The target is a ThiS family protein from an unclassified member of the Methanoregulaceae. Proteins of this family are small sulfur carriers with a ubiquitin-like fold.

Target sequence: MKITVRMFGRFKQQFWDRKEVSVSEGATVMVALEEVISAFQEGRTTLFDDKGQVRNHIILMVNQKRISHAECGSVVLHDGDELAVLPPVAGG

The starting design is a 90-residue minibinder: DVPEEVIEAARRVLGKFGLPITVKLKVDPRTGDFRVFVGPRASRETIEKVHPVLLREAKKVAARYNYDADVIPMYEGEGAVVLIVQVTKN

Modelled complex:
């Protein structure tokens, strides 16, 4: 199946703005993120911490609905879904 | 400054739709990137009308200072919607 991944802010410079990504049927958000970084080694440290979890302060949305980092392994994607990834912004 | 001008643009746009504004600003001091969470909570229908107008105005303000801007609707909790204005220094 195919989903659309959108990157925002400086992630557009580090990755791209928008890309169609092929994933297996029943893929979770975590699986989709792993696919995004599979061809880009530096992308792993941009998106994931050293424990393999999505970095704090990254905002994830599926079809414009925010999901928590704890949900990444359980939120199932469907064909034509949009996954939005917003970078961390430090400070207050 | 640029964050203040973006917030003012958001006030003008939301005012055109008769919406009060609440804002939360986050700035990355290393890069100069910033994010504005623009309330109030509004229906999805209202947000869909506001979004293209705010996107256009935010990009216009940002471009004057060689920044790039995006506006992203975010639905959370009980279906409430806020607009995220993401601004990146080029």

The site centres on a hydrophobic patch of the target's strands, formed by F8, I59, M61 and L86. Around it lie the target's basic R6, R10 and K12, a loop from Q64 to R66, and a tail carrying P87, V89 and A90. All structures and outcomes here are computed rather than measured. Each variant is made from, and compared with, the best design so far, called the working design.

Q: What do D28A and I84R do, in the binder's first and fourth strands?

A: The variant scores far below the start. D28 originally rests against target A90 and I84 against target L86, but now no reliable complex is predicted. Pushing a charge into the hydrophobic patch is a plausible cause, though the two mutations are not separated.

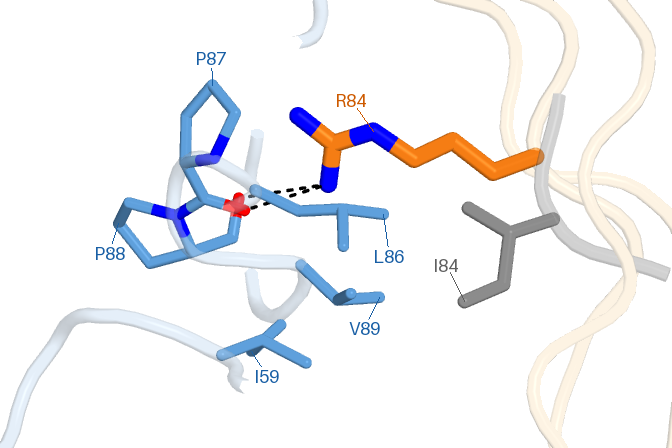
I84R near target I59, L86 and V89, with the old side chain gray, the new one orange and target residues blue. These views use one predicted model apiece and draw its polar contacts as dashes; the text goes by what most predictions agree on, which may be fewer bonds.

Q: How about R35H in the second strand, with H51K in the second helix?

A: This is a predicted loss. R35 lies against target L86 and V89 and hydrogen bonds to the backbone of target P87, whereas histidine keeps only V89. Position 51 has no lasting contact either way, so the loss of arginine's reach is the likelier explanation.

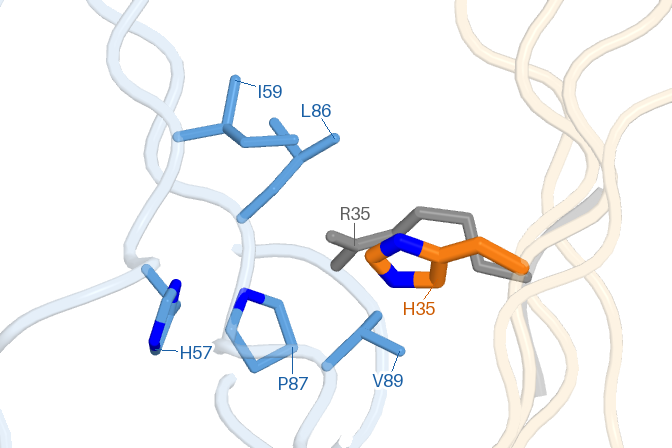
R35H beside target L86, P87 and V89.

Q: What happens with K24R and D28L, both in the first strand?

A: The pair ranks worse. Position 28 trades target A90 for V89, while position 24 stays off the interface. Binder K59 also ends up near target K12, and these like charges may repel.

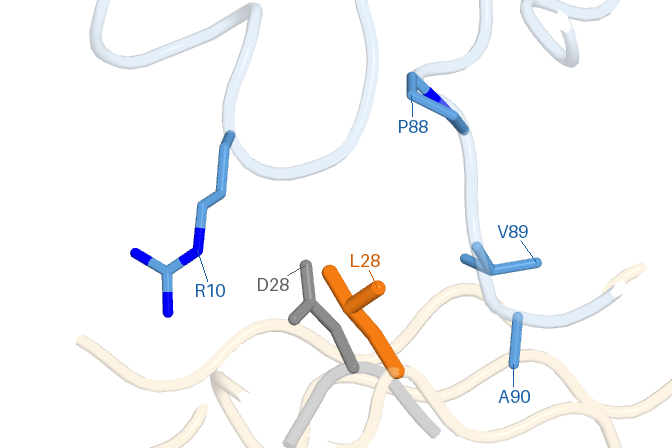
D28L near target R10, V89 and A90.

Q: What if the third strand takes two glutamates, P73E and Y75E?

A: The ranking is about unchanged, so the start remains the working design. E73 hydrogen bonds to target Q64, which proline simply leaned on. E75 touches target K65 and keeps the backbone hydrogen bond to Q64, but not the one to R66. Binder I84 also leaves target L86, so gains and losses may cancel.

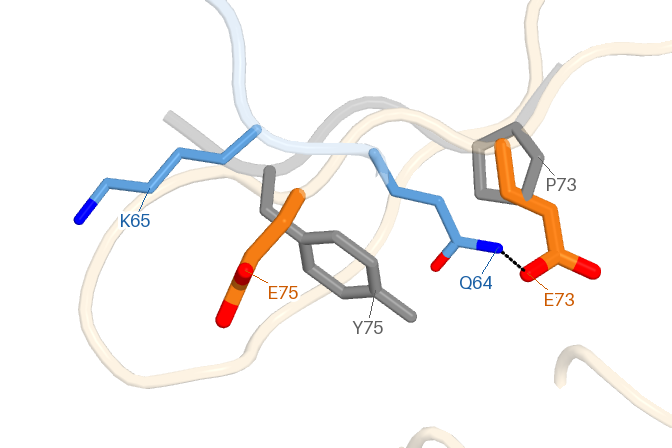
P73E and Y75E with target Q64 and K65.

Q: And F37Y in the second strand, together with P73V?

A: This variant is predicted to bind better and becomes the working design. F37 sat against target I59 and P73 against target Q64; now Y37 only grazes I59, and V73 brushes target M61 and Q64. The backbone of binder K89 gains a hydrogen bond to target R10, which may help, but neither mutation can be credited alone.

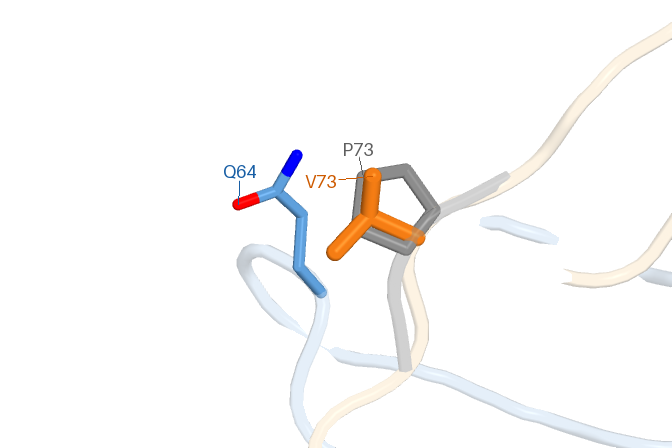
P73V next to target Q64.

Q: What does I72M do in the third strand?

A: It brings a large predicted loss. Isoleucine contacts target F8 and M61, and methionine keeps both while adding target L86. The contacts do not explain the drop, though a longer, more flexible side chain may fit awkwardly here.

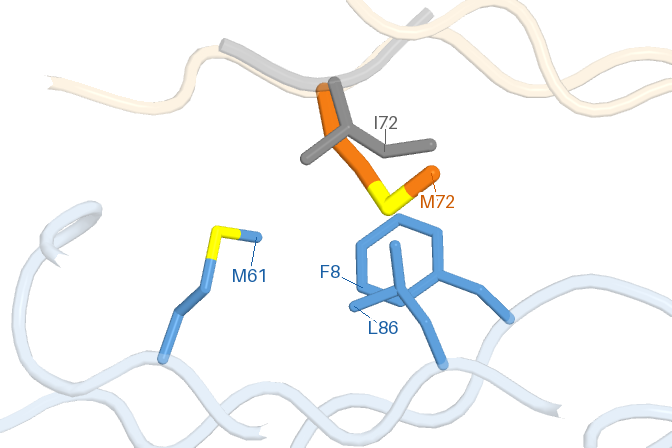
I72M among target F8, M61 and L86.

Q: How do D68Q and M74N fare, along the same strand?

A: They score below the working design. D68 gives up its salt bridge to target K12, leaving a glutamine that skims target Q13. M74 lay against target M61 and R66; asparagine keeps M61 and hydrogen bonds to the R66 backbone, while binder Y75 loses its own bond there. Either the lost charge pair or the reduced hydrophobic cover could be responsible.

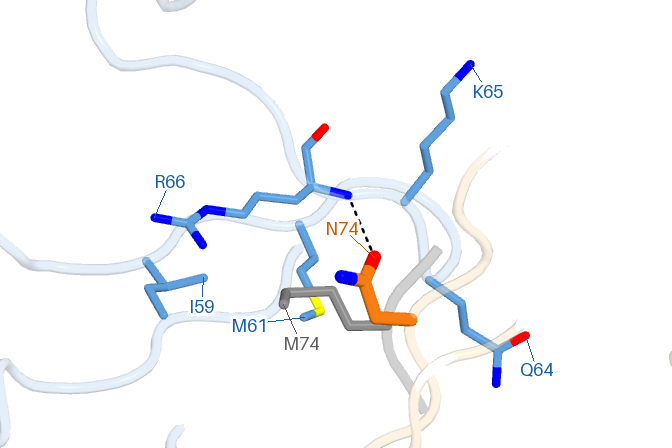
M74N with target I59, M61 and R66.

Q: What comes of R44N in the second helix, plus V73W?

A: The variant is predicted to bind worse. R44 hydrogen bonds to target Q64, while the shorter asparagine finds no regular partner. Tryptophan presses on Q64 more fully than valine did, but the added contact brings no net benefit.

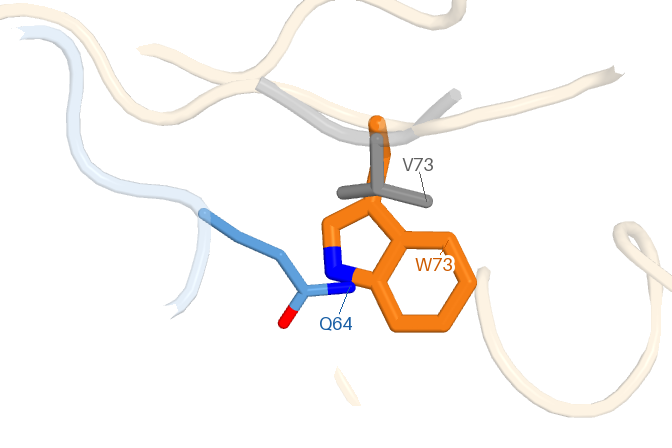
V73W beside target Q64.

Q: What about D28S with the reversion Y37F?

A: It ranks worse. Serine touches target V89, as aspartate does in the working design. Position 37 loses its faint contact with target I59, and binder I84 comes away from target L86. This hints that the tyrosine is useful, without isolating it.

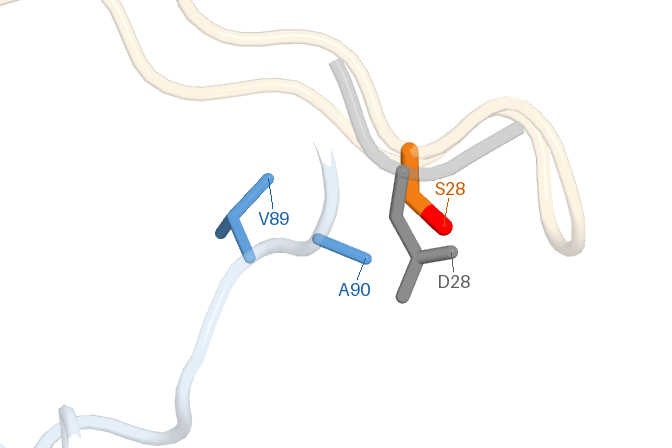
D28S near target V89 and A90.

Q: What is the effect of T31Q, in a binder loop?

A: It scores about level and is not kept. Both side chains lie against target R10, and glutamine adds a hydrogen bond to it. Such bonds often earn little where water can compete, which may be the case here.

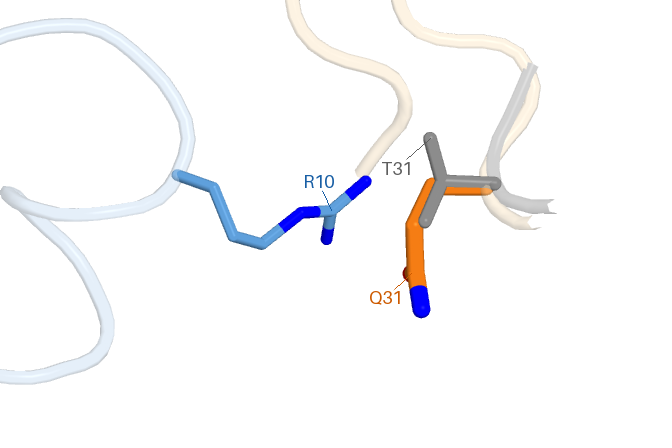
T31Q next to target R10.

Q: What happens when R44V is combined with M74A?

A: The variant ranks far worse, with no dependable placement on the target. The mutations remove the side chain that bonds to target Q64 and the one that covers target M61 and R66. Both positions also changed in earlier losing pairs, so their shares remain uncertain.

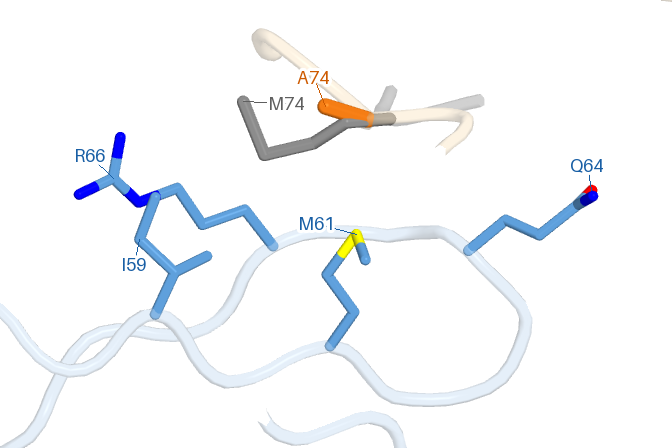
M74A, overlaid on the working design's pose, near target I59, M61, Q64 and R66.

Q: How about P40T in the second strand and A80R in the fourth?

A: The result is a predicted gain, and both mutations join the working design. Neither position holds a contact with the target, before or after. Elsewhere, binder K26 settles against target V89 and binder D33 against target R10, while Y75 loses its backbone bond to target R66. The effect seems indirect, perhaps a small adjustment of the binder's sheet.

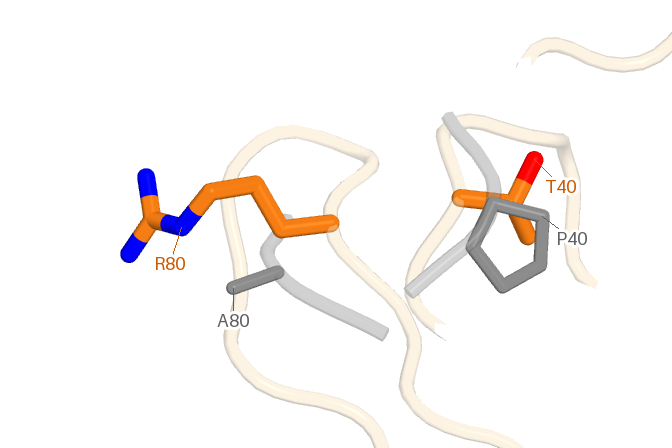
P40T and A80R, with no target residue close enough to draw.

Q: What does reversing a charge with R35E do?

A: It scores far below the working design. Glutamate keeps target V89 but loses target L86 and the hydrogen bond to P87, whose backbone carbonyl needs a donor. Binder T31 and D33 also let go of target R10, breaking the D33 salt bridge. As with histidine, the result suggests that arginine's length and donor groups matter.

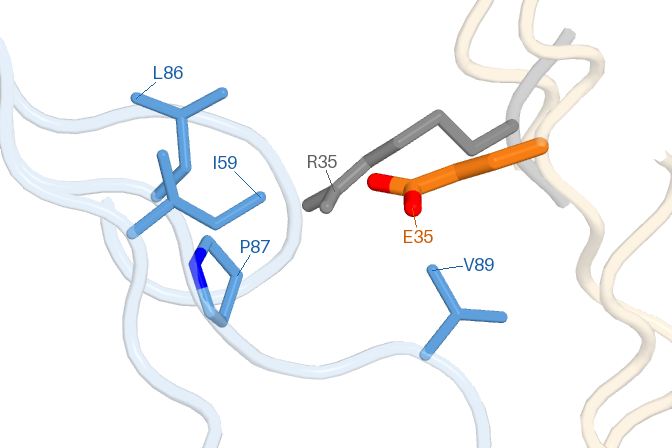
R35E beside target L86, P87 and V89.

Q: How does R44E fare alongside I72L?

A: The pair is predicted to bind worse. R44 only brushes target Q64 by now, and glutamate loses even that. Leucine meets target F8, M61 and L86, just as isoleucine now does, while binder T31 leaves target R10. The new charge or the different branching could be at fault.

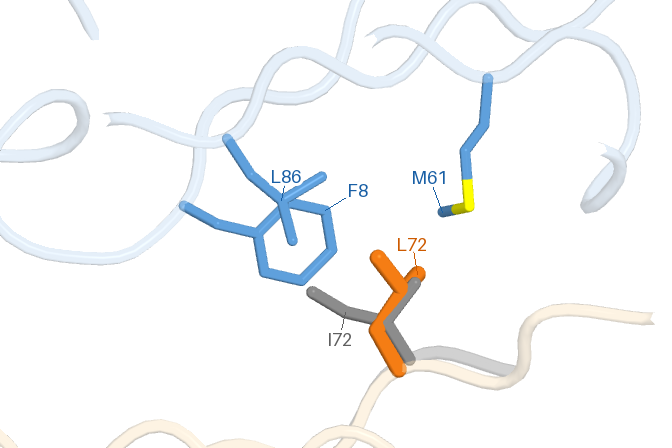
I72L among target F8, M61 and L86.

Q: What if R35E comes with N90S, at the binder's C-terminus?

A: The predicted loss is again large. Serine drops a marginal contact with target Q13. Position 35 again loses target L86 and P87, and binder T31 and D33 release target R10. Since R35E does this on its own, it probably accounts for most of the effect.

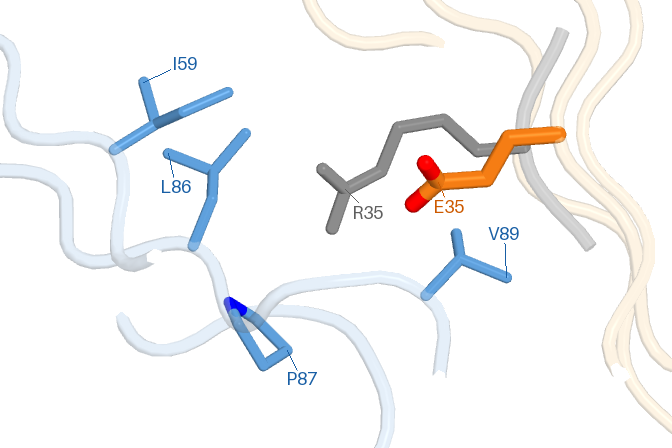
R35E, in the variant with N90S, near target I59, L86, P87 and V89.

Q: What does I72A do?

A: It ranks better and is carried into the working design. Alanine touches only target F8, giving up M61 and L86, and the gain comes even though binder K59 moves near the like-charged target K12. Taken with the methionine and leucine variants, this suggests a tight spot where a small side chain lets the surfaces settle together.

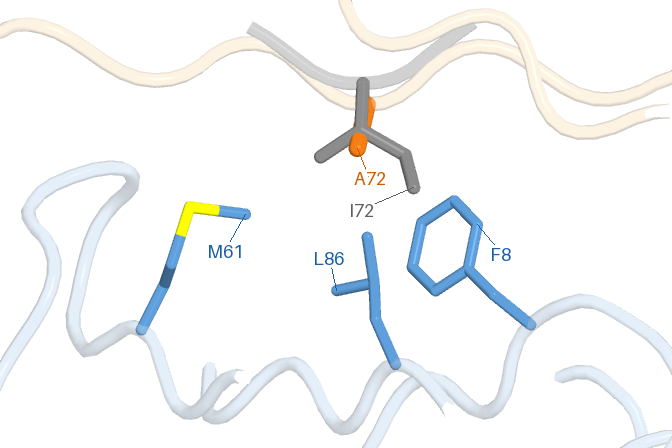
I72A with target F8, M61 and L86.

Q: How about Q86H, in the fourth strand?

A: This variant scores below the working design. Glutamine lies against target G9, whereas histidine contacts target F8 and L86, and binder R35 loses its own contact with L86. The ring may be competing for space the arginine uses.

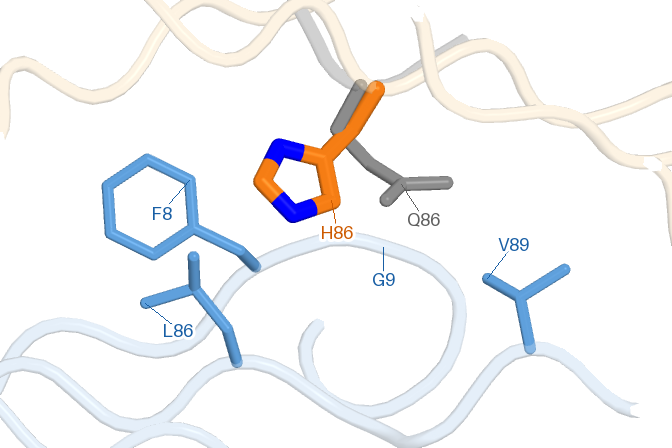
Q86H near target F8, G9, L86 and V89.

Q: What happens with D28N?

A: Predicted binding is essentially the same, and the mutation is not adopted. Aspartate and asparagine both just skim target V89 and A90, so the charge here appears to matter little.

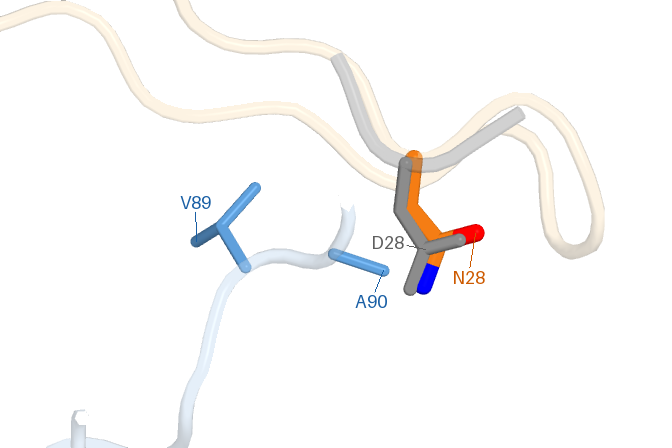
D28N beside target V89 and A90.

The best design overall carries F37Y, P40T, I72A, P73V and A80R. It ranks far better than the start, and its interface is predicted with confidence.

Final sequence: DVPEEVIEAARRVLGKFGLPITVKLKVDPRTGDFRVYVGTRASRETIEKVHPVLLREAKKVAARYNYDADVAVMYEGEGRVVLIVQVTKN

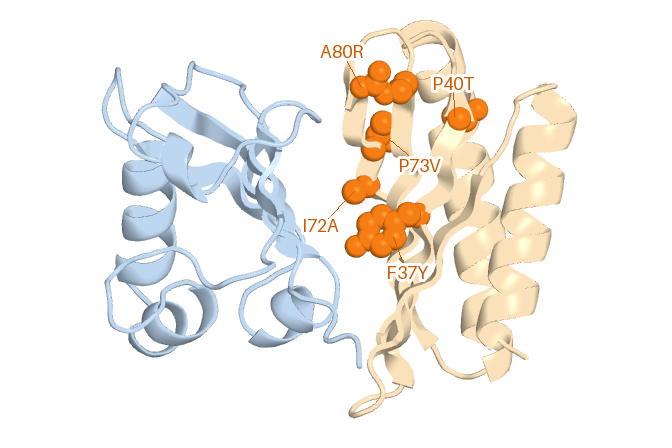
The final complex, with the target pale blue, the binder pale orange and side chains that differ from the start as orange spheres.

So what does this target want from a binder? The predictions favor a sheet that covers the hydrophobic patch with nonpolar side chains of suitable size: a small A72 on target F8, M74 on target M61 and R66, and I84 on target L86. They also favor arginine at binder position 35, reaching the target's tail, and glutamine over histidine at 86, against target G9.

Around the rim, the favored design pairs acids with the target's bases: binder D33 with R10, D68 with K12, and D70 with R6 and K12. The backbone of binder Y75 bonds to target Q64. Y37 with V73, and T40 with R80, are supported only as pairs and make little direct contact.

The clearest things to avoid are glutamate at 35 and methionine at 72. Paired mutations also argue, less firmly, against arginine at 84, a shorter side chain at 74 and replacing R44. Extra contacts alone are a poor guide: at position 72, the side chain that touches least is predicted to bind best.